Designing a minibinder for a Chloracidobacterium Roadblock/LAMTOR2 protein

The target is a Roadblock/LAMTOR2 domain-containing protein from Chloracidobacterium, possibly just one domain of it: MTFLELLEGILARVEGSVGIAIMGLDGLAIEQAQVPSKMELGERVALIATSHATLLRNTMRMSSDTGVGALSELTLMSDEFLLVVRLIGREYFIILALSPGGNLGRARFELRKAHLLLEREFV

The starting design is a 72-residue minibinder: SKRLRIEAEVNIETPDGGEPLRVRSVSELESDGDDDGEFDFEDPELRRKLREFRRQFLEELREALRRRAAAR

Folding the sequences together gives this model.
């Protein structure tokens, strides 16, 4: 199974999907996919997602420095979009964007599943 | 002006299998200009307000982490 096949499957199974990517913490995408009819919303949300890479890095540093635990998931919710981010190891994350009213619970489930599959790829 | 309600939530899994730490913050941001248009996420004013939201969220996160660490 390719990364693209994995991402396209998630988009198909999660109601309200706009776009999805596997990214490094440096902000570069390893793979991405989007719902063609929602490209304009996806481009607007990508700007917000890129600007939040710093939040991810700072959160990881702070949780590690205090010894409390490891960041696993970040959710950003607004009237215009939903974002779900799941950390994969220490250097990558998967991010899924949804339209308002999208199925957030299913999105979180699908990203947990993808995390397990992707962990094997990064061994 | 146009208003955007935004909520951020972070989950941190603990190594000892205890209850995960959840930190949540909610804010309402305003954007100048047309009230009936779509949000312009390149608007410098909106971007500045988003940076302030992130700064406030990080401060709340820092405090929550200190409290959890101290409870051990």
């Amino acid at each position: 199974m390719t990364f693209l096949e994995l991402l396209e499957g998630i988009l198909a199974r999660v109601e309200g999907s706009v776009g999805i990517a596997i990214m490094g913490l440096d902000g570069l995408a390893i793979e991405q996919a989007q719902v063609p009819s929602k490209m304009e919303l996806g481009e607007r949300v990508a700007l917000i997602a890129t600007s939040h890479a710093t939040l991810l890095r700072n959160t990881m540093r702070m949780s590690s420095d205090t010894g409390v635990g490891a960041l696993s998931e970040l959710t950003l919710m607004s009237d215009e979009f939903l974002l779900v981010v799941r950390l994969i190891g220490r250097e990558y994350f998967i991010i899924l964007a949804l339209s308002p009213g999208g199925n957030l619970g299913r999105a979180r489930f699908e990203l947990r599943k993808a995390h397990l599959l992707l962990e094997r790829e990064f061994v | 002006s146009k208003r955007l309600r935004i909520e951020a939530e972070v989950n941190i899994e603990t190594p000892d299998g205890g209850e995960p730490l959840r930190v949540r913050s909610v804010s309402e941001l305003e954007s100048d200009g047309d009230d009936d248009g779509e949000f312009d996420f390149e608007d410098p004013e909106l971007r500045r307000k988003l940076r302030e939201f992130r700064r406030q969220f990080l401060e709340e996160l820092r405090e929550a982490l200190r409290r959890r660490a101290a409870a051990r």

The binder's first strand pairs with the target's edge strand, from A70 to M77. Its helix lies against the target helix bearing H52, L55 and M62, while a binder loop reaches target R44, I48 and E80. All structures and binding effects here are computed, and only experiments could confirm them. Each candidate is made from, and compared with, the best design so far, called the template. Substitutions are always in the binder.

1. Problem: What do R3→K, E9→R, E38→P and L58→F do together? Solution: The set is predicted to be tolerated, ranking about level, so the template stays. On the binder's strand, K3 remains peripheral and R9 keeps its backbone bond to target T75 while reaching M77. Loop residue P38 gives up a salt bridge to target R44. In the helix, F58 meets the same target residues as leucine did: L55, N58 and M62. Gains and losses may be cancelling.

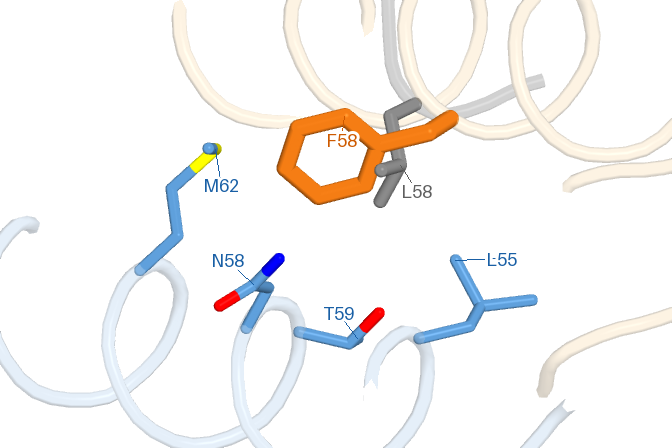
L58→F beside target L55, N58, T59 and M62, with the old side chain gray, the new one orange and target residues blue. Each close-up shows one of several predicted models, with close polar atoms joined by dashes; a bond that most other predictions lack is treated as absent in the text.

2. Problem: How does E13→L, near the end of the binder's strand, fare? Solution: It ranks worse and is dropped. Leucine preserves the backbone bond to target A70 and the contact with S72, but cannot form glutamate's salt bridge to R86. This polar neighborhood may favor a negative charge over a hydrocarbon.

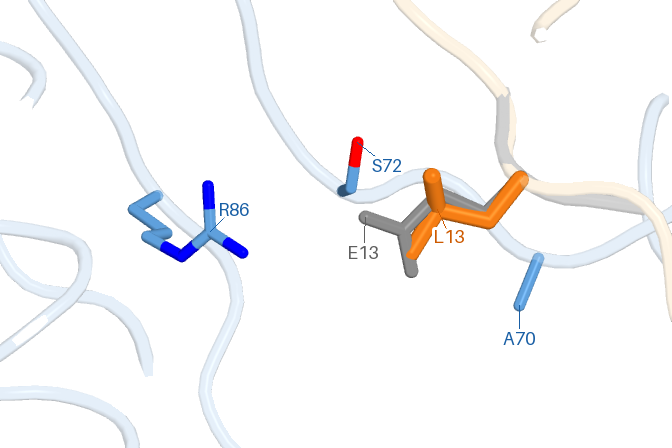
E13→L with target A70, S72 and R86.

3. Problem: What follows from combining I6→L, I12→M, F41→M and L58→I? Solution: The candidate ranks far lower and is discarded, with no reliable binding arrangement predicted. In the template, strand residues I6 and I12 rest against target L76 and L71, loop residue F41 against I48 and F81, and helix residue L58 against L55 and M62. All the replacements are hydrophobic, so shape probably matters, but no single one can be blamed.

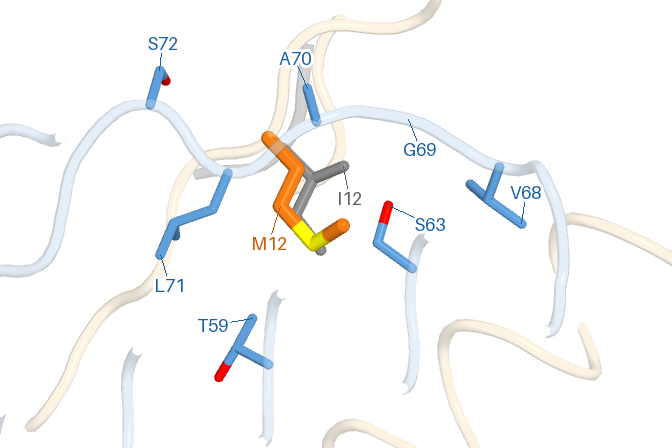
I12→M among target S63, G69, A70 and L71.

4. Problem: What is the effect of E9→W in mid-strand? Solution: It is predicted to diminish binding, and the template is unchanged. Tryptophan retains the backbone bond to target T75 and leans on that residue. Elsewhere, binder I6 loses contact with target S78, and binder R22 comes near the similarly charged target R108. The bulky ring may unsettle its surroundings. Lost negative charge is a less convincing explanation, since the first candidate held level with arginine here.

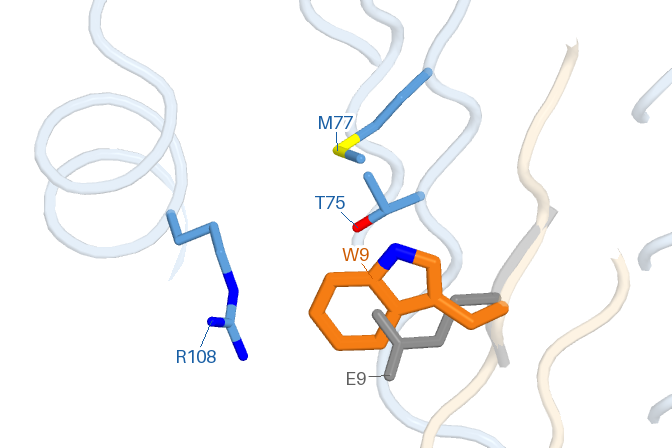
E9→W near target T75, M77 and R108.

5. Problem: How do I6→V, V10→T, F57→W and R72→F perform as a group? Solution: They are predicted to be severely damaging and are set aside. The model cannot place this binder with confidence. Originally, strand residues I6 and V10 cover target L76, L71 and L74, helix residue F57 meets L55, and terminal R72 hydrogen-bonds to the backbone of G67. A polar hydroxyl among leucines could be costly, but V10→T is never tested alone.

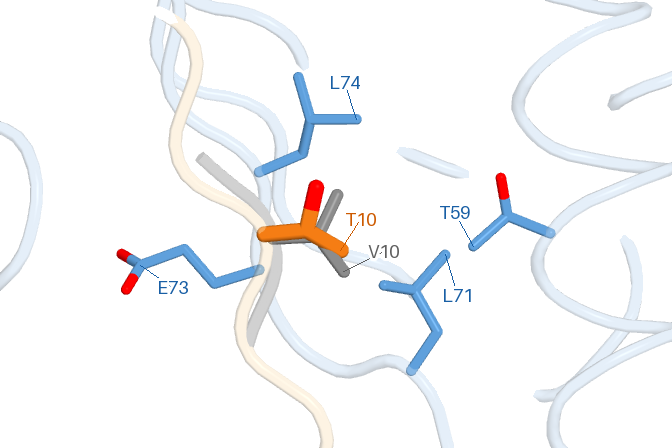
V10→T with target T59, L71, E73 and L74.

6. Problem: What happens with I12→Y on the binder's strand? Solution: The candidate ranks lower, so isoleucine stays. Isoleucine nestles among target S63, G69, A70 and L71. Tyrosine adds a hydrogen bond to the backbone of target T59 but loses G69, while binder L65 loses target S63. The site seems to suit a compact, branched side chain, and the new bond apparently does not pay for the poorer fit.

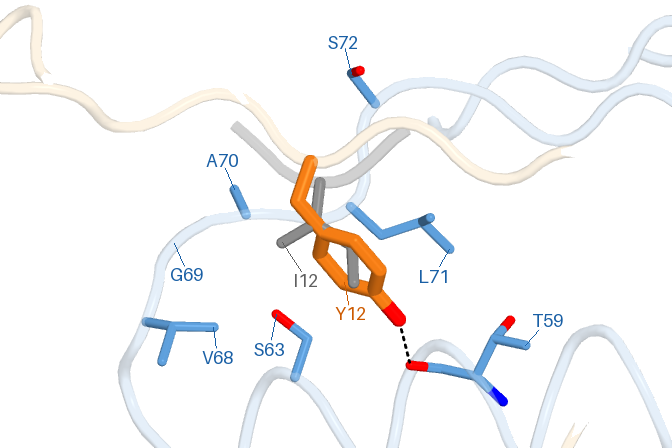
I12→Y among target T59, S63, G69, A70 and L71.

7. Problem: How does F41→Y in the binder's loop compare? Solution: It is predicted to be advantageous and becomes the template. The ring still meets target I48 and F81, and trades contact with R44 for a hydrogen bond to E80. Binder F39 also gains a backbone hydrogen bond to target E80, although binder L4 loses its contacts. Tyrosine plausibly suits this spot by offering a ring to the hydrophobic residues and a hydroxyl to the neighboring acid.

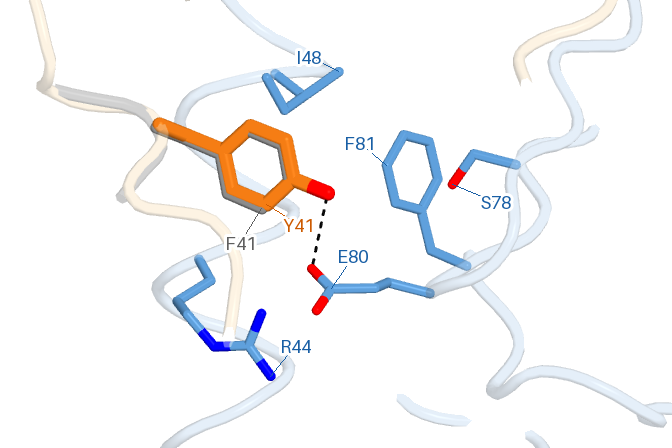
F41→Y with target R44, I48, E80 and F81.

8. Problem: What does the strand substitution N11→R do? Solution: The ranking hardly moves, and it is not adopted. The backbone bonds to target S72 and E73 survive, as they need no particular side chain. Arginine brings a positive charge near target R108, while binder E13 gains a hydrogen bond to target S72. These effects may offset each other.

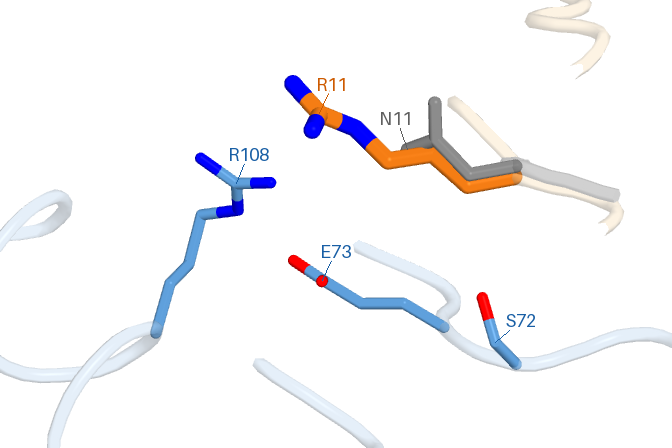
N11→R near target S72, E73 and R108.

9. Problem: Where does E38→T in the loop leave the design? Solution: It is predicted to be tolerated, without displacing the template. Threonine still touches target R44 but forms no salt bridge, and binder E42 loses contact with target L47. The bridge appears dispensable, perhaps because water competes well for charges at the edge of an interface.

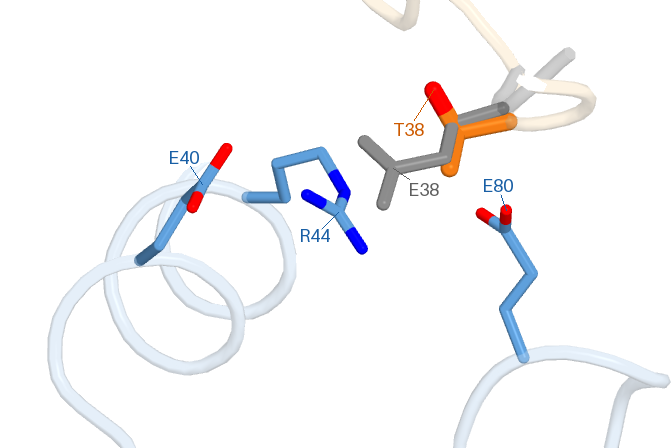
E38→T with target E40, R44 and E80.

10. Problem: What is the result of E13→T? Solution: It ranks worse, and glutamate is retained. Threonine keeps the strand's backbone bond to target A70 and hydrogen-bonds to S72, but neighboring binder I12 loses target L71. Both uncharged replacements at this position have now ranked lower, suggesting a preference for glutamate. Its salt bridge to target R86 is absent from the current template's model, however, so that pairing cannot be the whole explanation.

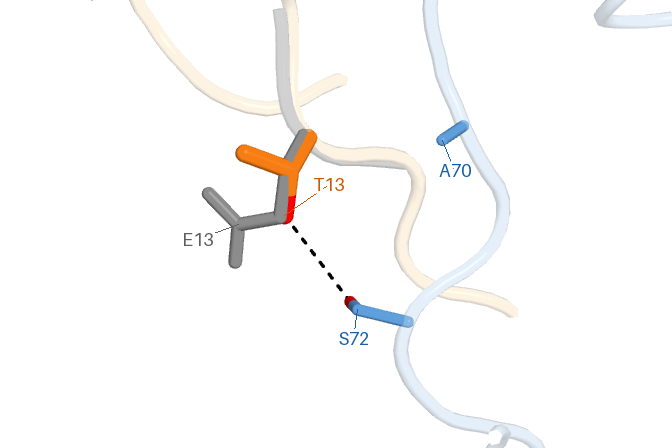
E13→T beside target A70 and S72.

11. Problem: What comes of R54→G in the binder's helix? Solution: This is predicted to diminish binding sharply and is rejected. In the template, arginine hydrogen-bonds to target S51 and H52 and lies along L55, whereas glycine only grazes L55. Farther away, binder I6 loses target L76 and binder F39 loses its bond to target E80. The cost probably reflects both the missing side chain and glycine's tendency to loosen helices.

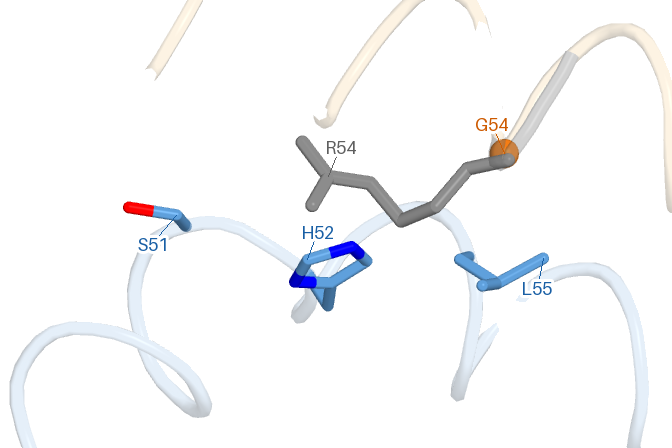
R54→G opposite target S51, H52 and L55.

12. Problem: How is the ranking affected by R5→L, early in the strand? Solution: The candidate ranks lower and goes no further. Leucine makes the same backbone bonds to target D79, and the only loss is a distant contact between binder R54 and target S51. The contacts do not explain the drop, though a positive charge may be useful near the acidic D79.

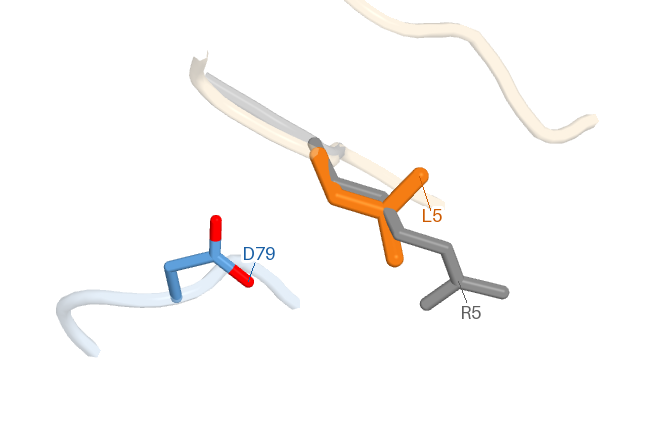
R5→L next to target D79.

13. Problem: What does R3→K do on its own? Solution: The two designs rank about equally, so R3 stays. Either residue sits near the start of the binder's strand and only skirts target D79. Preserving the charge at such a peripheral position would be expected to change little.

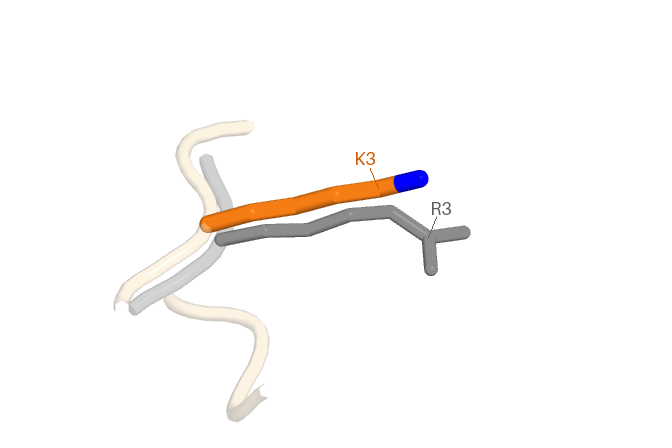
R3→K, with no target residue close enough to be drawn.

14. Problem: What difference does N11→V make? Solution: It is predicted to boost binding, and this candidate takes over as the template. Valine maintains the backbone bonds to target S72 and E73 and adds side-chain contact with E73. Its branched shape also favors strands, so it may steady the pairing, without placing a charge near target R108 as arginine did.

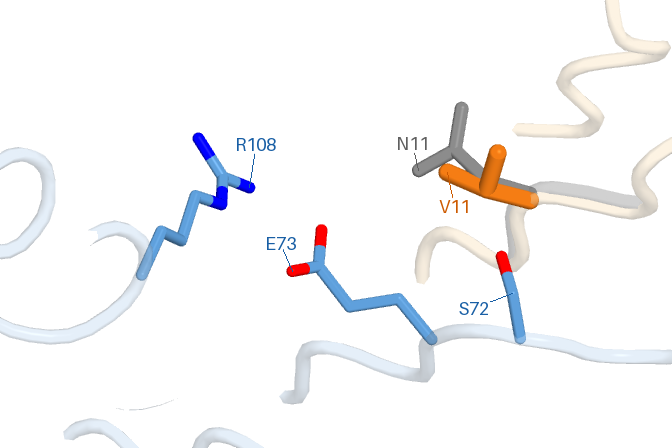
N11→V with target S72, E73 and R108.

15. Problem: How does the design respond to L65→P in its helix? Solution: It ranks far worse, and leucine remains. Leucine fills a patch formed by target M62, S63, T66 and V68, of which proline reaches only V68. Binder I12 also loses target S63 and L71. Proline lacks the backbone NH that a helix needs, so it probably distorts the helix as well as vacating the patch.

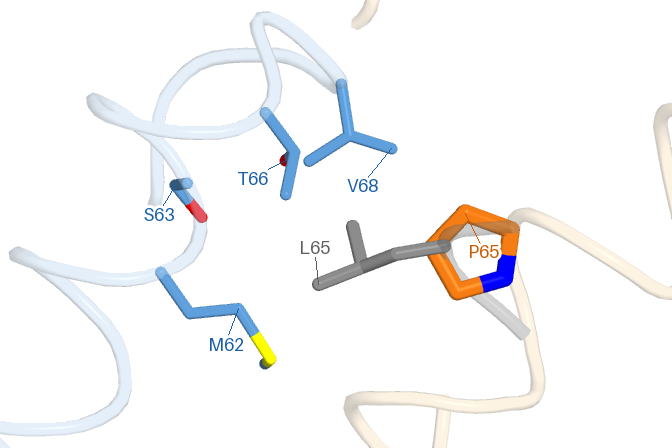
L65→P facing target M62, S63, T66 and V68.

16. Problem: What about P15→V, just beyond the binder's strand? Solution: The predicted effect is neutral, and the template stands. Proline is only marginally in contact with target V68 and G69. Valine, which has a backbone NH, forms a backbone bond with target V68 and rests against it. Meanwhile, binder R54 loses its bond to the backbone of target S51, which may offset the longer strand pairing.

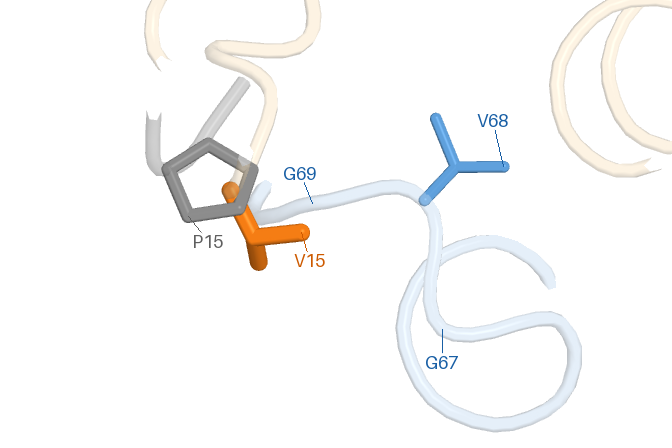
P15→V beside target G67, V68 and G69.

17. Problem: What is the combined effect of A8→V, P15→V, E38→P and R68→E? Solution: The candidate ranks higher, and all four are kept. On the strand, V8 reaches target L74, where alanine only brushed T75 and L76. V15 again pairs with target V68. P38 forfeits the salt bridge to target R44 but removes a negative charge near target E40. Helix residue E68 touches target V68, as arginine did. The added hydrophobic contact at V8 is a plausible contributor, but the credit belongs to the group: P15→V alone was neutral, and the others are never isolated.

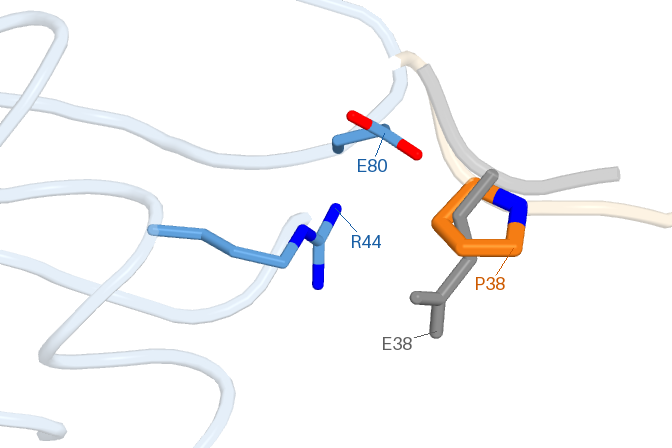
E38→P near target R44 and E80.

This last candidate is the best overall. It carries A8→V, N11→V, P15→V, E38→P, F41→Y and R68→E, has a confidently predicted interface, and ranks far above the starting design: SKRLRIEVEVVIETVDGGEPLRVRSVSELESDGDDDGPFDYEDPELRRKLREFRRQFLEELREALRREAAAR

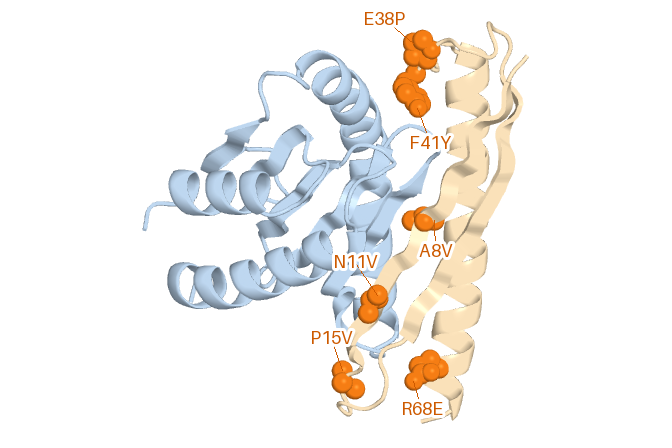
The final complex, with the target pale blue, the binder pale orange and side chains that differ from the start shown as orange spheres.

What does this target want from a binder? The predictions favor a strand, from binder position 5 to 13, that pairs with the target's edge and presents compact, branched hydrophobic side chains. I6, V8, V10 and I12 cover target L76, L74 and L71, and V11 lies against target E73. Arginine at binder position 5 and glutamate at 13 are preferred to the uncharged alternatives tried. In the loop, the predictions favor tyrosine at 41, spanning target I48 and E80. On the helix they favor R54 against target H52 and L65 in the patch around target M62 and V68, with hydrophobic F57, L58 and L61 lining the face between them.

The predictions argue against large aromatic rings at binder positions 9 and 12, glycine at 54 and proline at 65. They also counsel caution in reshaping several hydrophobic contacts at once. Binder positions 3, 15 and 38 appear more forgiving.